# Designing a minibinder for a Crocinitomicaceae SprT-like protein

The target is an SprT-like family protein from Crocinitomicaceae.

Target sequence: MTKREQIEKKLEKFIPAAFTGYIADLLFSSKVAFKVSKPRKTKLGDYRPPFQSEFHRITVNGDLNPYQFLITTLHEFAHMQTYIDHGWKVKAHGAEWQMKFSQLLAPLLEAEEIPRDIKLALRNSVNKPKASSCTDVALSRVLKRYDKQTDSVLTVEELRENECFILNNKSFKRGKLRRKRYMCEELGTGKLYLVHCLAEVKRIED

Starting binder: MIELSFELNGKIVKIKDKDGKIHEAILRIFKAEKGKLPNFNLDDTQNIYVYYYDLKTKKFYMILIKPKEIEIIEVIE

Predicted starting complex, target first:
């Protein structure tokens, strides 16, 4: 097998088959060290420009569902292309990055293999004003639907008001939404916390 | 030798890739607009993005305009 064929075969484990050639084209378009990372909770992917090397460095978490892996990979390639064209002169997620990301997403918007709800979320993500941080929440919510679930894994927004849940070994009662966070009361103490709407929780059953 | 033009957007073409493989594919050519979805009605060749969809393998591929490493052999439709 050629090096390209080996890479495309490895990519089949992580992304939809329709896109293995597309990602391989990106990988071979420049000097990129691409690594599938162990799970990280603080980030899904990472881009680092060349430093004392000709190679760009991209990592993407290996535990992502195929759609999340594909989109995260394109997110990082958008950073690479932005750096190649503009260097450090522009914001990391500014208009220049948004243009590159929208270009890279174009075939996903037309592909049968990409679910309609993901396509809609992607369209909304690229059209929103750059001043808002809400884009990642809506897209992230849709993408989580495709996670492999053998047990019930809930986010706090999937609860009803006044339902109780466990987070970080503490018990809470869910209150009302305040922007992107729910006001939650810790049981036993009465202390109030703001909990991100996508925080993963365990429902407390009676 | 057929040159890229916006008239080819959406056409079925025969493409020879950099490895010499022949694809029968739908060609997509567009100009990116900042903060917006790709626009397929373009007058200007700057910021042009090109990809194709191979009809047999059902795979997407990227075309680099500079340097151009892909040859369009024939327009089928």
């Amino acid at each position: 097998m050629t090096k390209r064929e080996q890479i495309e075969k490895k990519l089949e484990k992580f992304i939809p088959a329709a896109f293995t050639g597309y990602i391989a084209d990106l990988l071979f378009s420049s000097k990129v060290a691409f690594k599938v990372s162990k799970p990280r909770k603080t980030k899904l992917g990472d881009y680092r420009p060349p430093f004392q090397s000709e190679f760009h460095r991209i990592t993407v978490n290996g535990d992502l569902n195929p759609y999340q892996f594909l989109i995260t990979t394109l997110h990082e390639f958008a950073h690479m292309q932005t750096y190649i064209d503009h260097g450090w002169k522009v914001k990391a997620h500014g208009a220049e990055w948004q243009m590159k990301f929208s270009q890279l997403l174009a075939p996903l918007l037309e592909a049968e293999e990409i679910p309609r709800d993901i396509k809609l979320a992607l369209r909304n993500s690229v059209n929103k004003p750059k001043a808002s941080s809400c884009t990642d929440v809506a897209l992230s919510r849709v993408l989580k639907r495709y996670d492999k679930q053998t047990d019930s894994v809930l986010t706090v927004e999937e609860l009803r008001e006044n339902e109780c849940f466990i987070l970080n070994n503490k018990s809470f009662k869910r209150g009302k939404l305040r922007r992107k966070r729910y006001m939650c009361e810790e049981l036993g103490t009465g202390k109030l916390y703001l909990v991100h709407c996508l925080a993963e929780v365990k429902r407390i059953e009676d | 030798m057929i040159e890229l033009s916006f008239e080819l957007n959406g056409k079925i073409v025969k493409i020879k890739d950099k490895d010499g493989k022949i694809h029968e594919a739908i060609l997509r050519i567009f100009k990116a607009e900042k903060g917006k979805l790709p626009n397929f009605n373009l007058d200007d060749t700057q910021n042009i993005y090109v990809y194709y969809y191979d009809l047999k393998t059902k795979k997407f591929y990227m075309i680099l305009i500079k340097p151009k490493e892909i040859e369009i052999i024939e327009v089928i439709e």

All structures and effects on binding described here come from computation, and none has been measured.

## Binder strands 3 and 4

What does Y51F/M62D do to the starting binder?

Prediction: The design ranks far lower than the parent, meaning the best design so far, and no reliable complex emerges. Binder Y51 normally hydrogen-bonds to target E110, while binder M62 lies against target Y22, D25 and L26. Phenylalanine lacks the hydroxyl for that bond, and aspartate would bring a negative charge to a largely hydrophobic spot beside D25. Either change could be responsible.

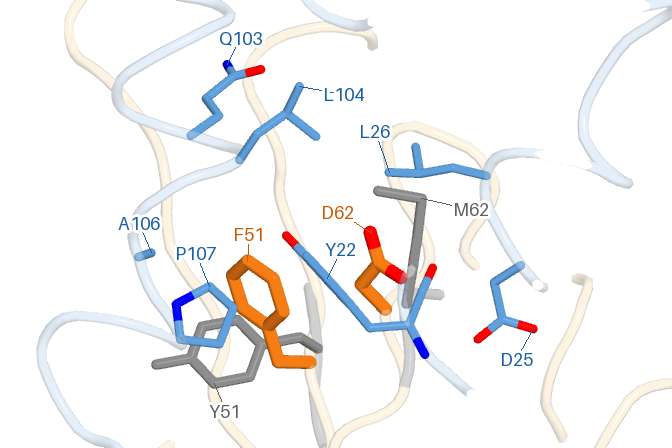
M62D and Y51F overlaid on the parent's pose near target Y22, D25, L26 and P107, with old side chains gray, new ones orange and target residues blue. Dashes in these pictures mark polar contacts in a single prediction; some don't hold up in repeat predictions, and the text doesn't count them.

How does K36Q/F60Y compare?

Prediction: It ranks about level with the parent, which is retained. Like F60, binder Y60 makes backbone hydrogen bonds with target A18 and Y22 and rests against F19, P107 and A111, so the site appears to accept either ring. The binder loses only glancing contacts at loop position 36, along with the contact between its L64 and target S29.

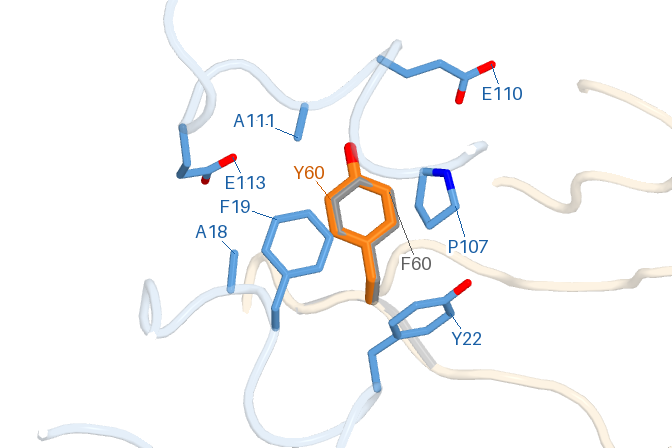
F60Y among target A18, F19, Y22, P107 and A111.

## Near target R4, E8 and E110

What happens with K18Y/K36V?

Prediction: Expected binding is essentially unchanged, and neither mutation is kept. Binder K18 sits near the like charge of target R4. Tyrosine instead leans on target R4 and F28 and hydrogen-bonds to D25, while binder D17 and D19 gain salt bridges to R4. V36 makes no lasting contact. These attractive-looking additions bring no net gain.

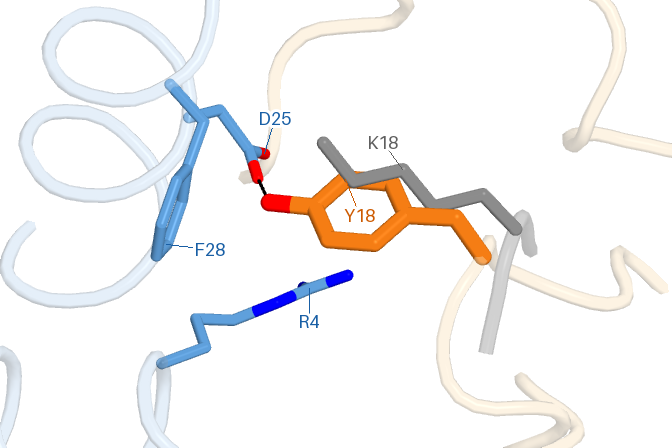
K18Y beside target R4, D25 and F28.

What is the effect of F30V/K59M?

Prediction: This design is expected to be a weaker binder. On binder strand 2, F30 covers target Q103 and A106, whereas the smaller valine only grazes A106. On strand 4, methionine preserves K59's contact with target A18 but loses its salt bridge to E8 and hydrogen bond to T20. Both losses plausibly contribute.

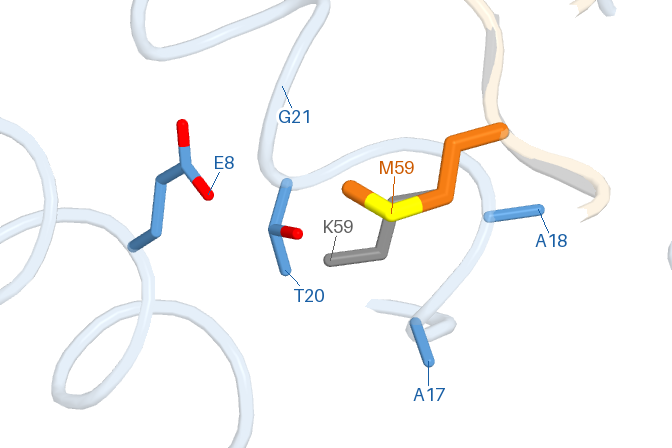
K59M near target E8, A18 and T20.

How does R28H fare on its own?

Prediction: It is a far poorer predicted binder. Binder R28 forms a salt bridge with target E110. Histidine, shorter and mostly neutral, still touches E110 but forms no bridge, and binder Y51 also loses its hydrogen bond to that glutamate. Arginine therefore seems to support a small polar network.

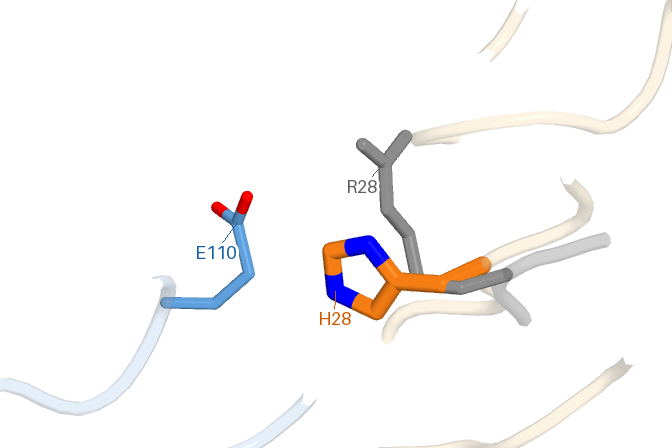
R28H next to target E110.

What follows from reversing a charge with K18E?

Prediction: The design ranks lower. Glutamate in this binder loop might be expected to attract target R4, but it makes no stable contact with the target. The contacts do not explain the decline. As with K18Y, removing the apparent repulsion fails to improve the prediction.

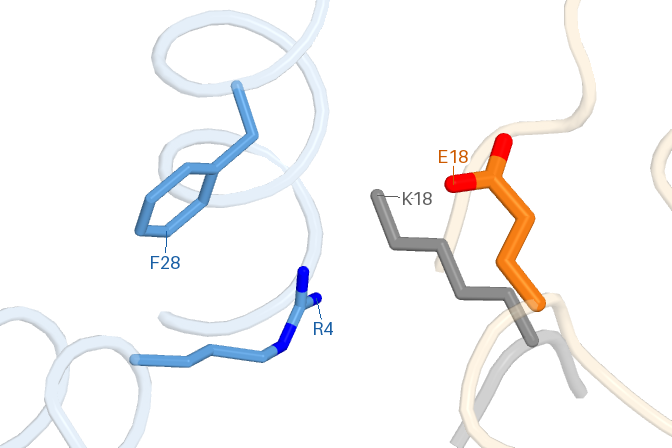
K18E with target R4 and F28.

## Strand 4 and the surrounding binder surface

Where does F40L/F60V rank?

Prediction: It ranks far below the parent. Binder V60 keeps the backbone hydrogen bonds and touches target F19, Y22 and P107, but no longer reaches A111. Binder K59 loses its salt bridge to target E8, although K58 gains one to E112. Since tyrosine is tolerated at 60, lost aromatic bulk is a likely cause. F40L, which removes only a faint contact with target E110, may also contribute.

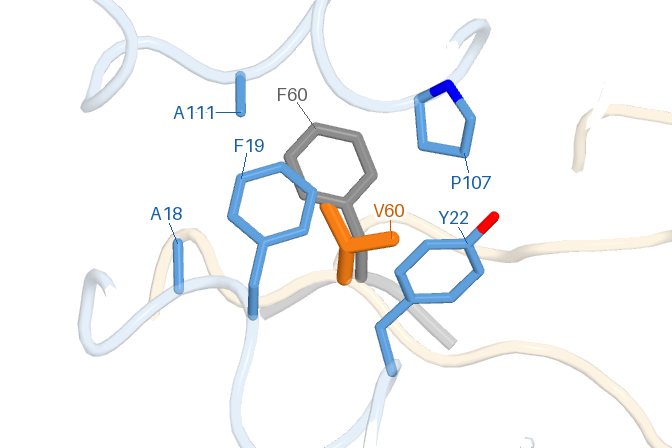
F60V among target A18, F19, Y22, P107 and A111.

What does L37V/Y61W do?

Prediction: A much weaker binder is expected, with no dependable binding arrangement. In the parent, binder L37 touches target R123 and makes a backbone hydrogen bond to N127, while binder Y61 lies over target G21. Glycine lets a ring approach the helix closely, and tryptophan may be too bulky for that fit. The shorter loop side chain at 37 could also be at fault.

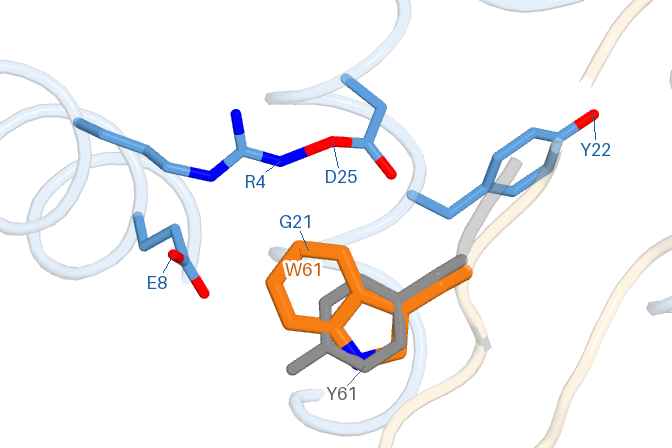
Y61W near target G21, Y22 and D25.

And K21I/Y61D?

Prediction: This design also ranks far lower, and its placement on the target is uncertain. Binder K21 only brushes target E5, so suspicion falls mainly on position 61, where aspartate replaces the ring over target G21 with a small charged group. Both substitutions at 61 are consistent with a preference for tyrosine, but neither is tested alone.

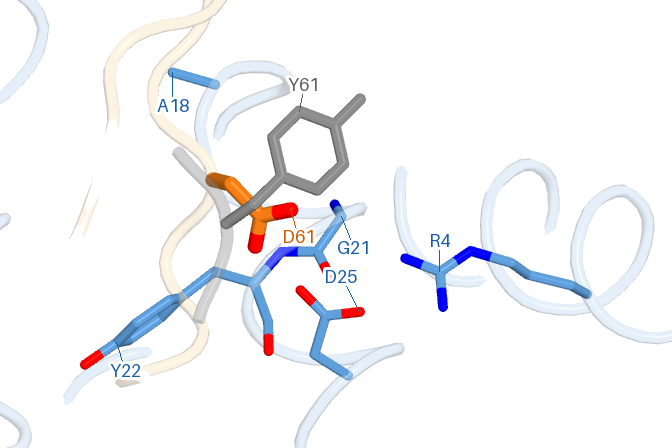
Y61D superimposed on the parent's pose near target G21, Y22 and D25.

## Along the target helix from M99 to E110

What comes of R28K/A32S?

Prediction: The result is a poorer predicted binder. Lysine at binder position 28 retains the salt bridge to target E110, while the more polar serine at 32 keeps alanine's contact with target Q103 but loses M99. The decline could reflect that loss or lysine's different geometry. It is milder than with R28H, which fits a role for positive charge at 28.

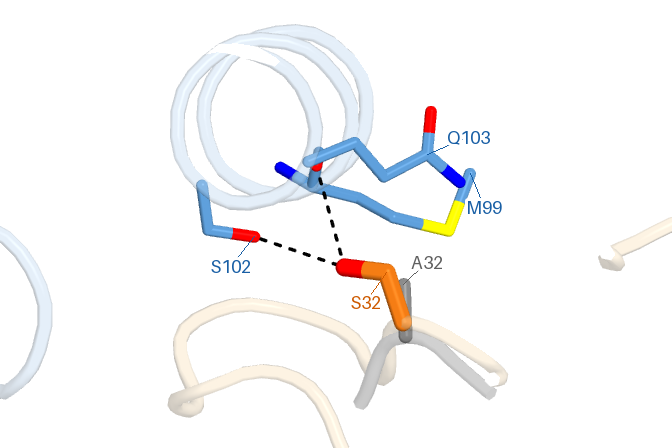
A32S beside target M99, S102 and Q103.

How does P38E affect the design?

Prediction: The ranking hardly moves, and proline stays. Binder P38 rests against target A106, whereas glutamate has no persistent partner. This loop contact appears dispensable.

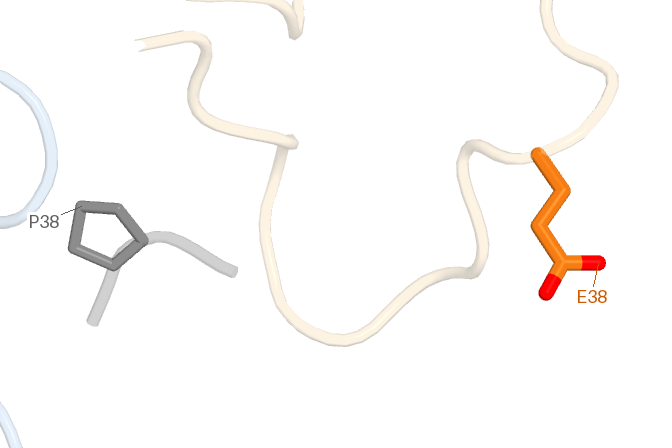
P38E with the parent overlaid on the new pose and no target residue close enough to draw.

What about Y49L/M62Q?

Prediction: It is expected to be a far weaker binder. At binder position 49, leucine loses tyrosine's hydrogen bond to target Y22 and its contact with L104, touching Q103 and P107 instead. Glutamine at 62 keeps the backbone hydrogen bond to target D25 and the contact with Y22, but loses close packing with D25 and L26. The binder shifts, and its F30 and A32 part from target Q103. The two mutations may together loosen the center of the interface.

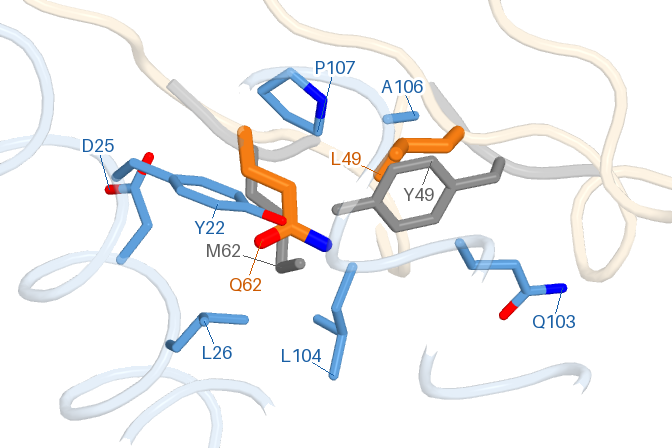
M62Q and Y49L near target Y22, D25, L26, Q103, L104 and P107.

## The outer loops and strand 4

How does Q46R/I70R compare with the parent?

Prediction: It ranks higher and becomes the new parent, with both mutations carried forward. Binder position 46 has no regular target contact before or after. At 70, where isoleucine had none either, arginine forms a salt bridge with target D25, though it also approaches the positive R4. Binder Y51 gains packing against target E110. The bridge may help, but this pair cannot show which mutation matters.

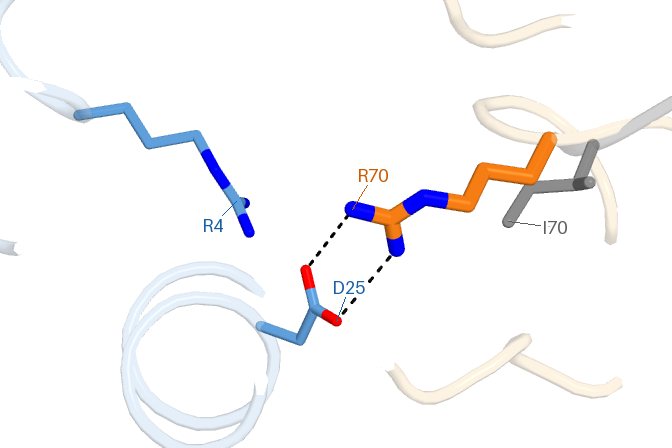
I70R near target R4 and D25.

What does M62E do to this parent?

Prediction: The design is a much poorer predicted binder, without a trustworthy docked structure. This mutation isolates binder position 62, where methionine nestles against target Y22, D25 and L26. Glutamate would probably bury a charge there and repel D25. Together with the aspartate and glutamine designs, this suggests a need for a nonpolar side chain.

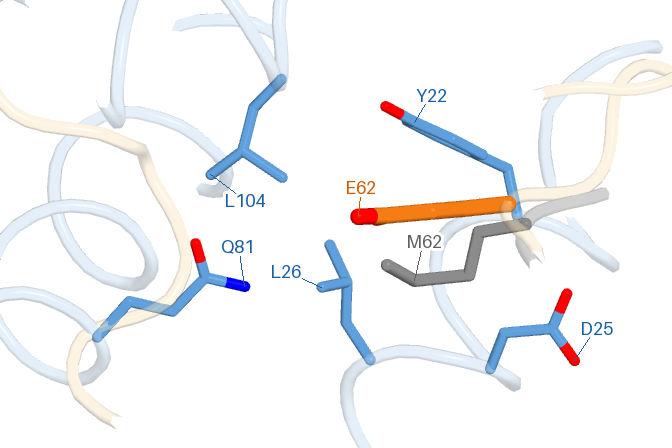
M62E placed on the parent's pose near target Y22, D25 and L26.

What is the outcome of P38M?

Prediction: Binding is expected to stay about the same, so the parent stands. Binder P38 has no consistent target contact in this parent, and methionine adds none. Elsewhere, binder Y49 gains packing with target Y22 while Y51 loses packing with E110.

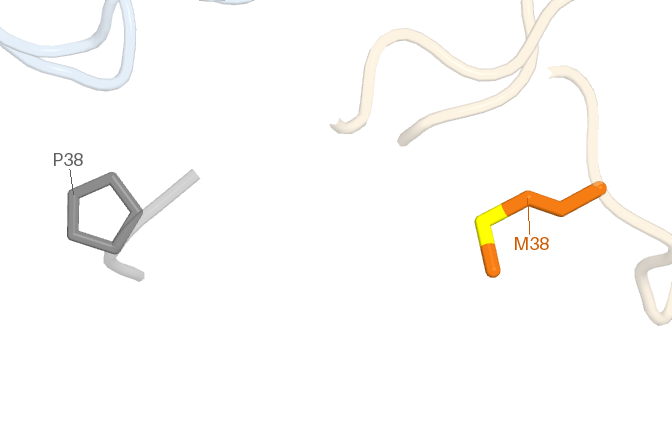
P38M with the parent superimposed on the new pose and no target residue within drawing range.

How does K58W fare?

Prediction: It ranks far lower, and no convincing binding mode is found. Binder K58 only skims target A18 and E113, so its direct contacts do not account for so large a drop. A bulky ring might disturb strand 4, or the positive charge might matter near the acidic target loop.

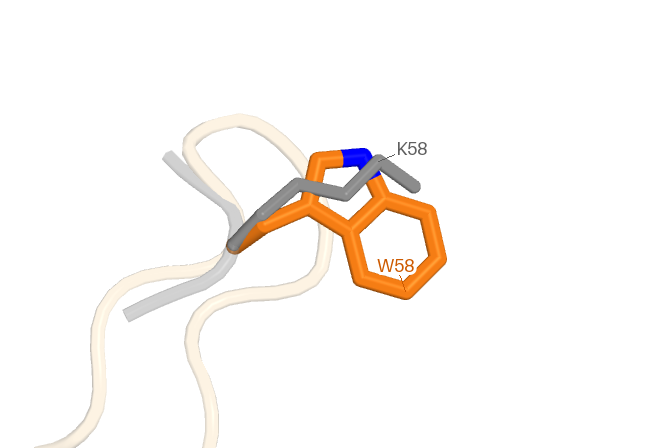
K58W overlaid on the parent's pose, with no target residue near enough to show.

What happens with P38F?

Prediction: The design ranks alongside the parent and is not adopted. Phenylalanine, like the proline it replaces, makes no sustained target contact. Binder F60 gains packing with target Y22, while Y51 and L64 lose packing with target E110 and S29, respectively. Acidic, aliphatic and aromatic side chains all seem tolerated at 38.

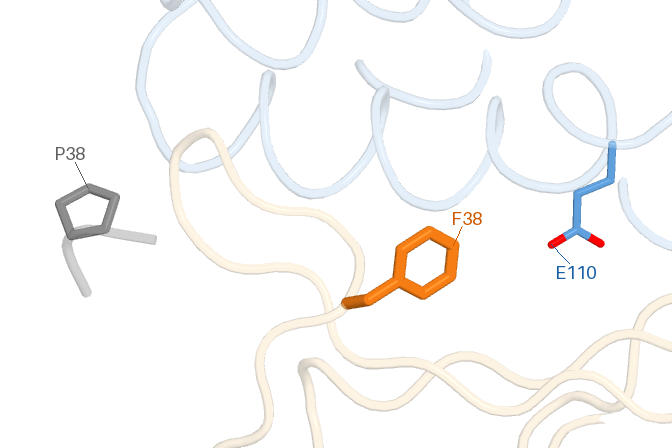
P38F near target E110, with the parent laid onto the new pose.

What does R70Y do?

Prediction: It is expected to be a stronger binder and becomes the parent. Tyrosine at binder position 70 has no stable target contact, so both the salt bridge to target D25 and the like-charge encounter with R4 disappear. Binder R28 and Y51 lose some packing with target E110 but keep their polar bonds to it. Relief of repulsion may contribute, although the contacts offer no clear explanation. The D25 bridge is evidently not required.

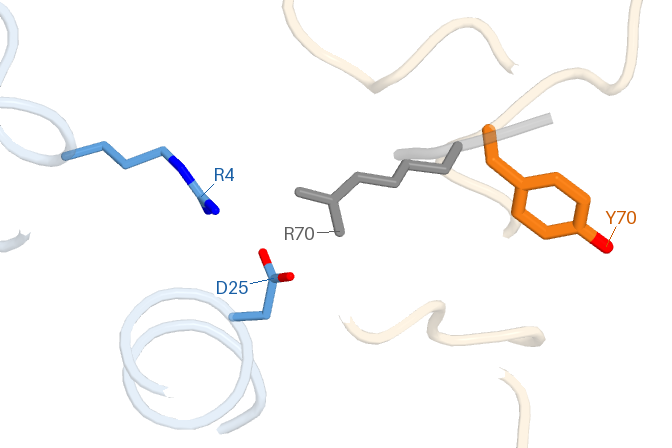
R70Y with target R4 and D25.

## What this target wants

The best design carries Q46R/I70Y relative to the start. It ranks far higher than the starting binder, and its interface is modelled with confidence.

Final binder: MIELSFELNGKIVKIKDKDGKIHEAILRIFKAEKGKLPNFNLDDTRNIYVYYYDLKTKKFYMILIKPKEYEIIEVIE

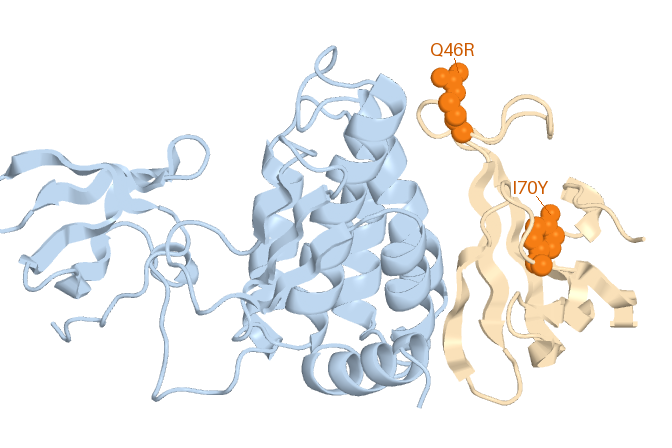
The final complex, with the target pale blue, the binder pale orange and the side chains that differ from the start as orange spheres.

The predictions favor preserving binder strand 4, with its backbone hydrogen bonds to target A18, Y22 and D25. The clearest side-chain preference there is nonpolar methionine at 62, against target Y22 and L26. Lysine at 58 is also preferred, for less obvious reasons. Paired mutations suggest keeping lysine at 59 for target E8, phenylalanine or tyrosine at 60 between target F19 and P107, and tyrosine at 61 over target G21.

Along the target helix from M99 to E110, the predictions favor arginine at binder position 28, paired with target E110. The binder's aromatic F30, Y49 and Y51 cover this helix, and the tyrosines hydrogen-bond to target Y22 and E110, respectively. All three look worth keeping, though each is changed only alongside another residue.

The changes to avoid are acidic residues at binder positions 62 and 18, histidine at 28, tryptophan at 58 and, probably, small replacements for the central aromatic rings. Loop positions 36 and 38 appear tolerant but offer no gain. The predicted improvement comes with R46 and Y70, neither of which steadily touches the target, so the predictions favor keeping the central contacts intact while exploring the loops around them.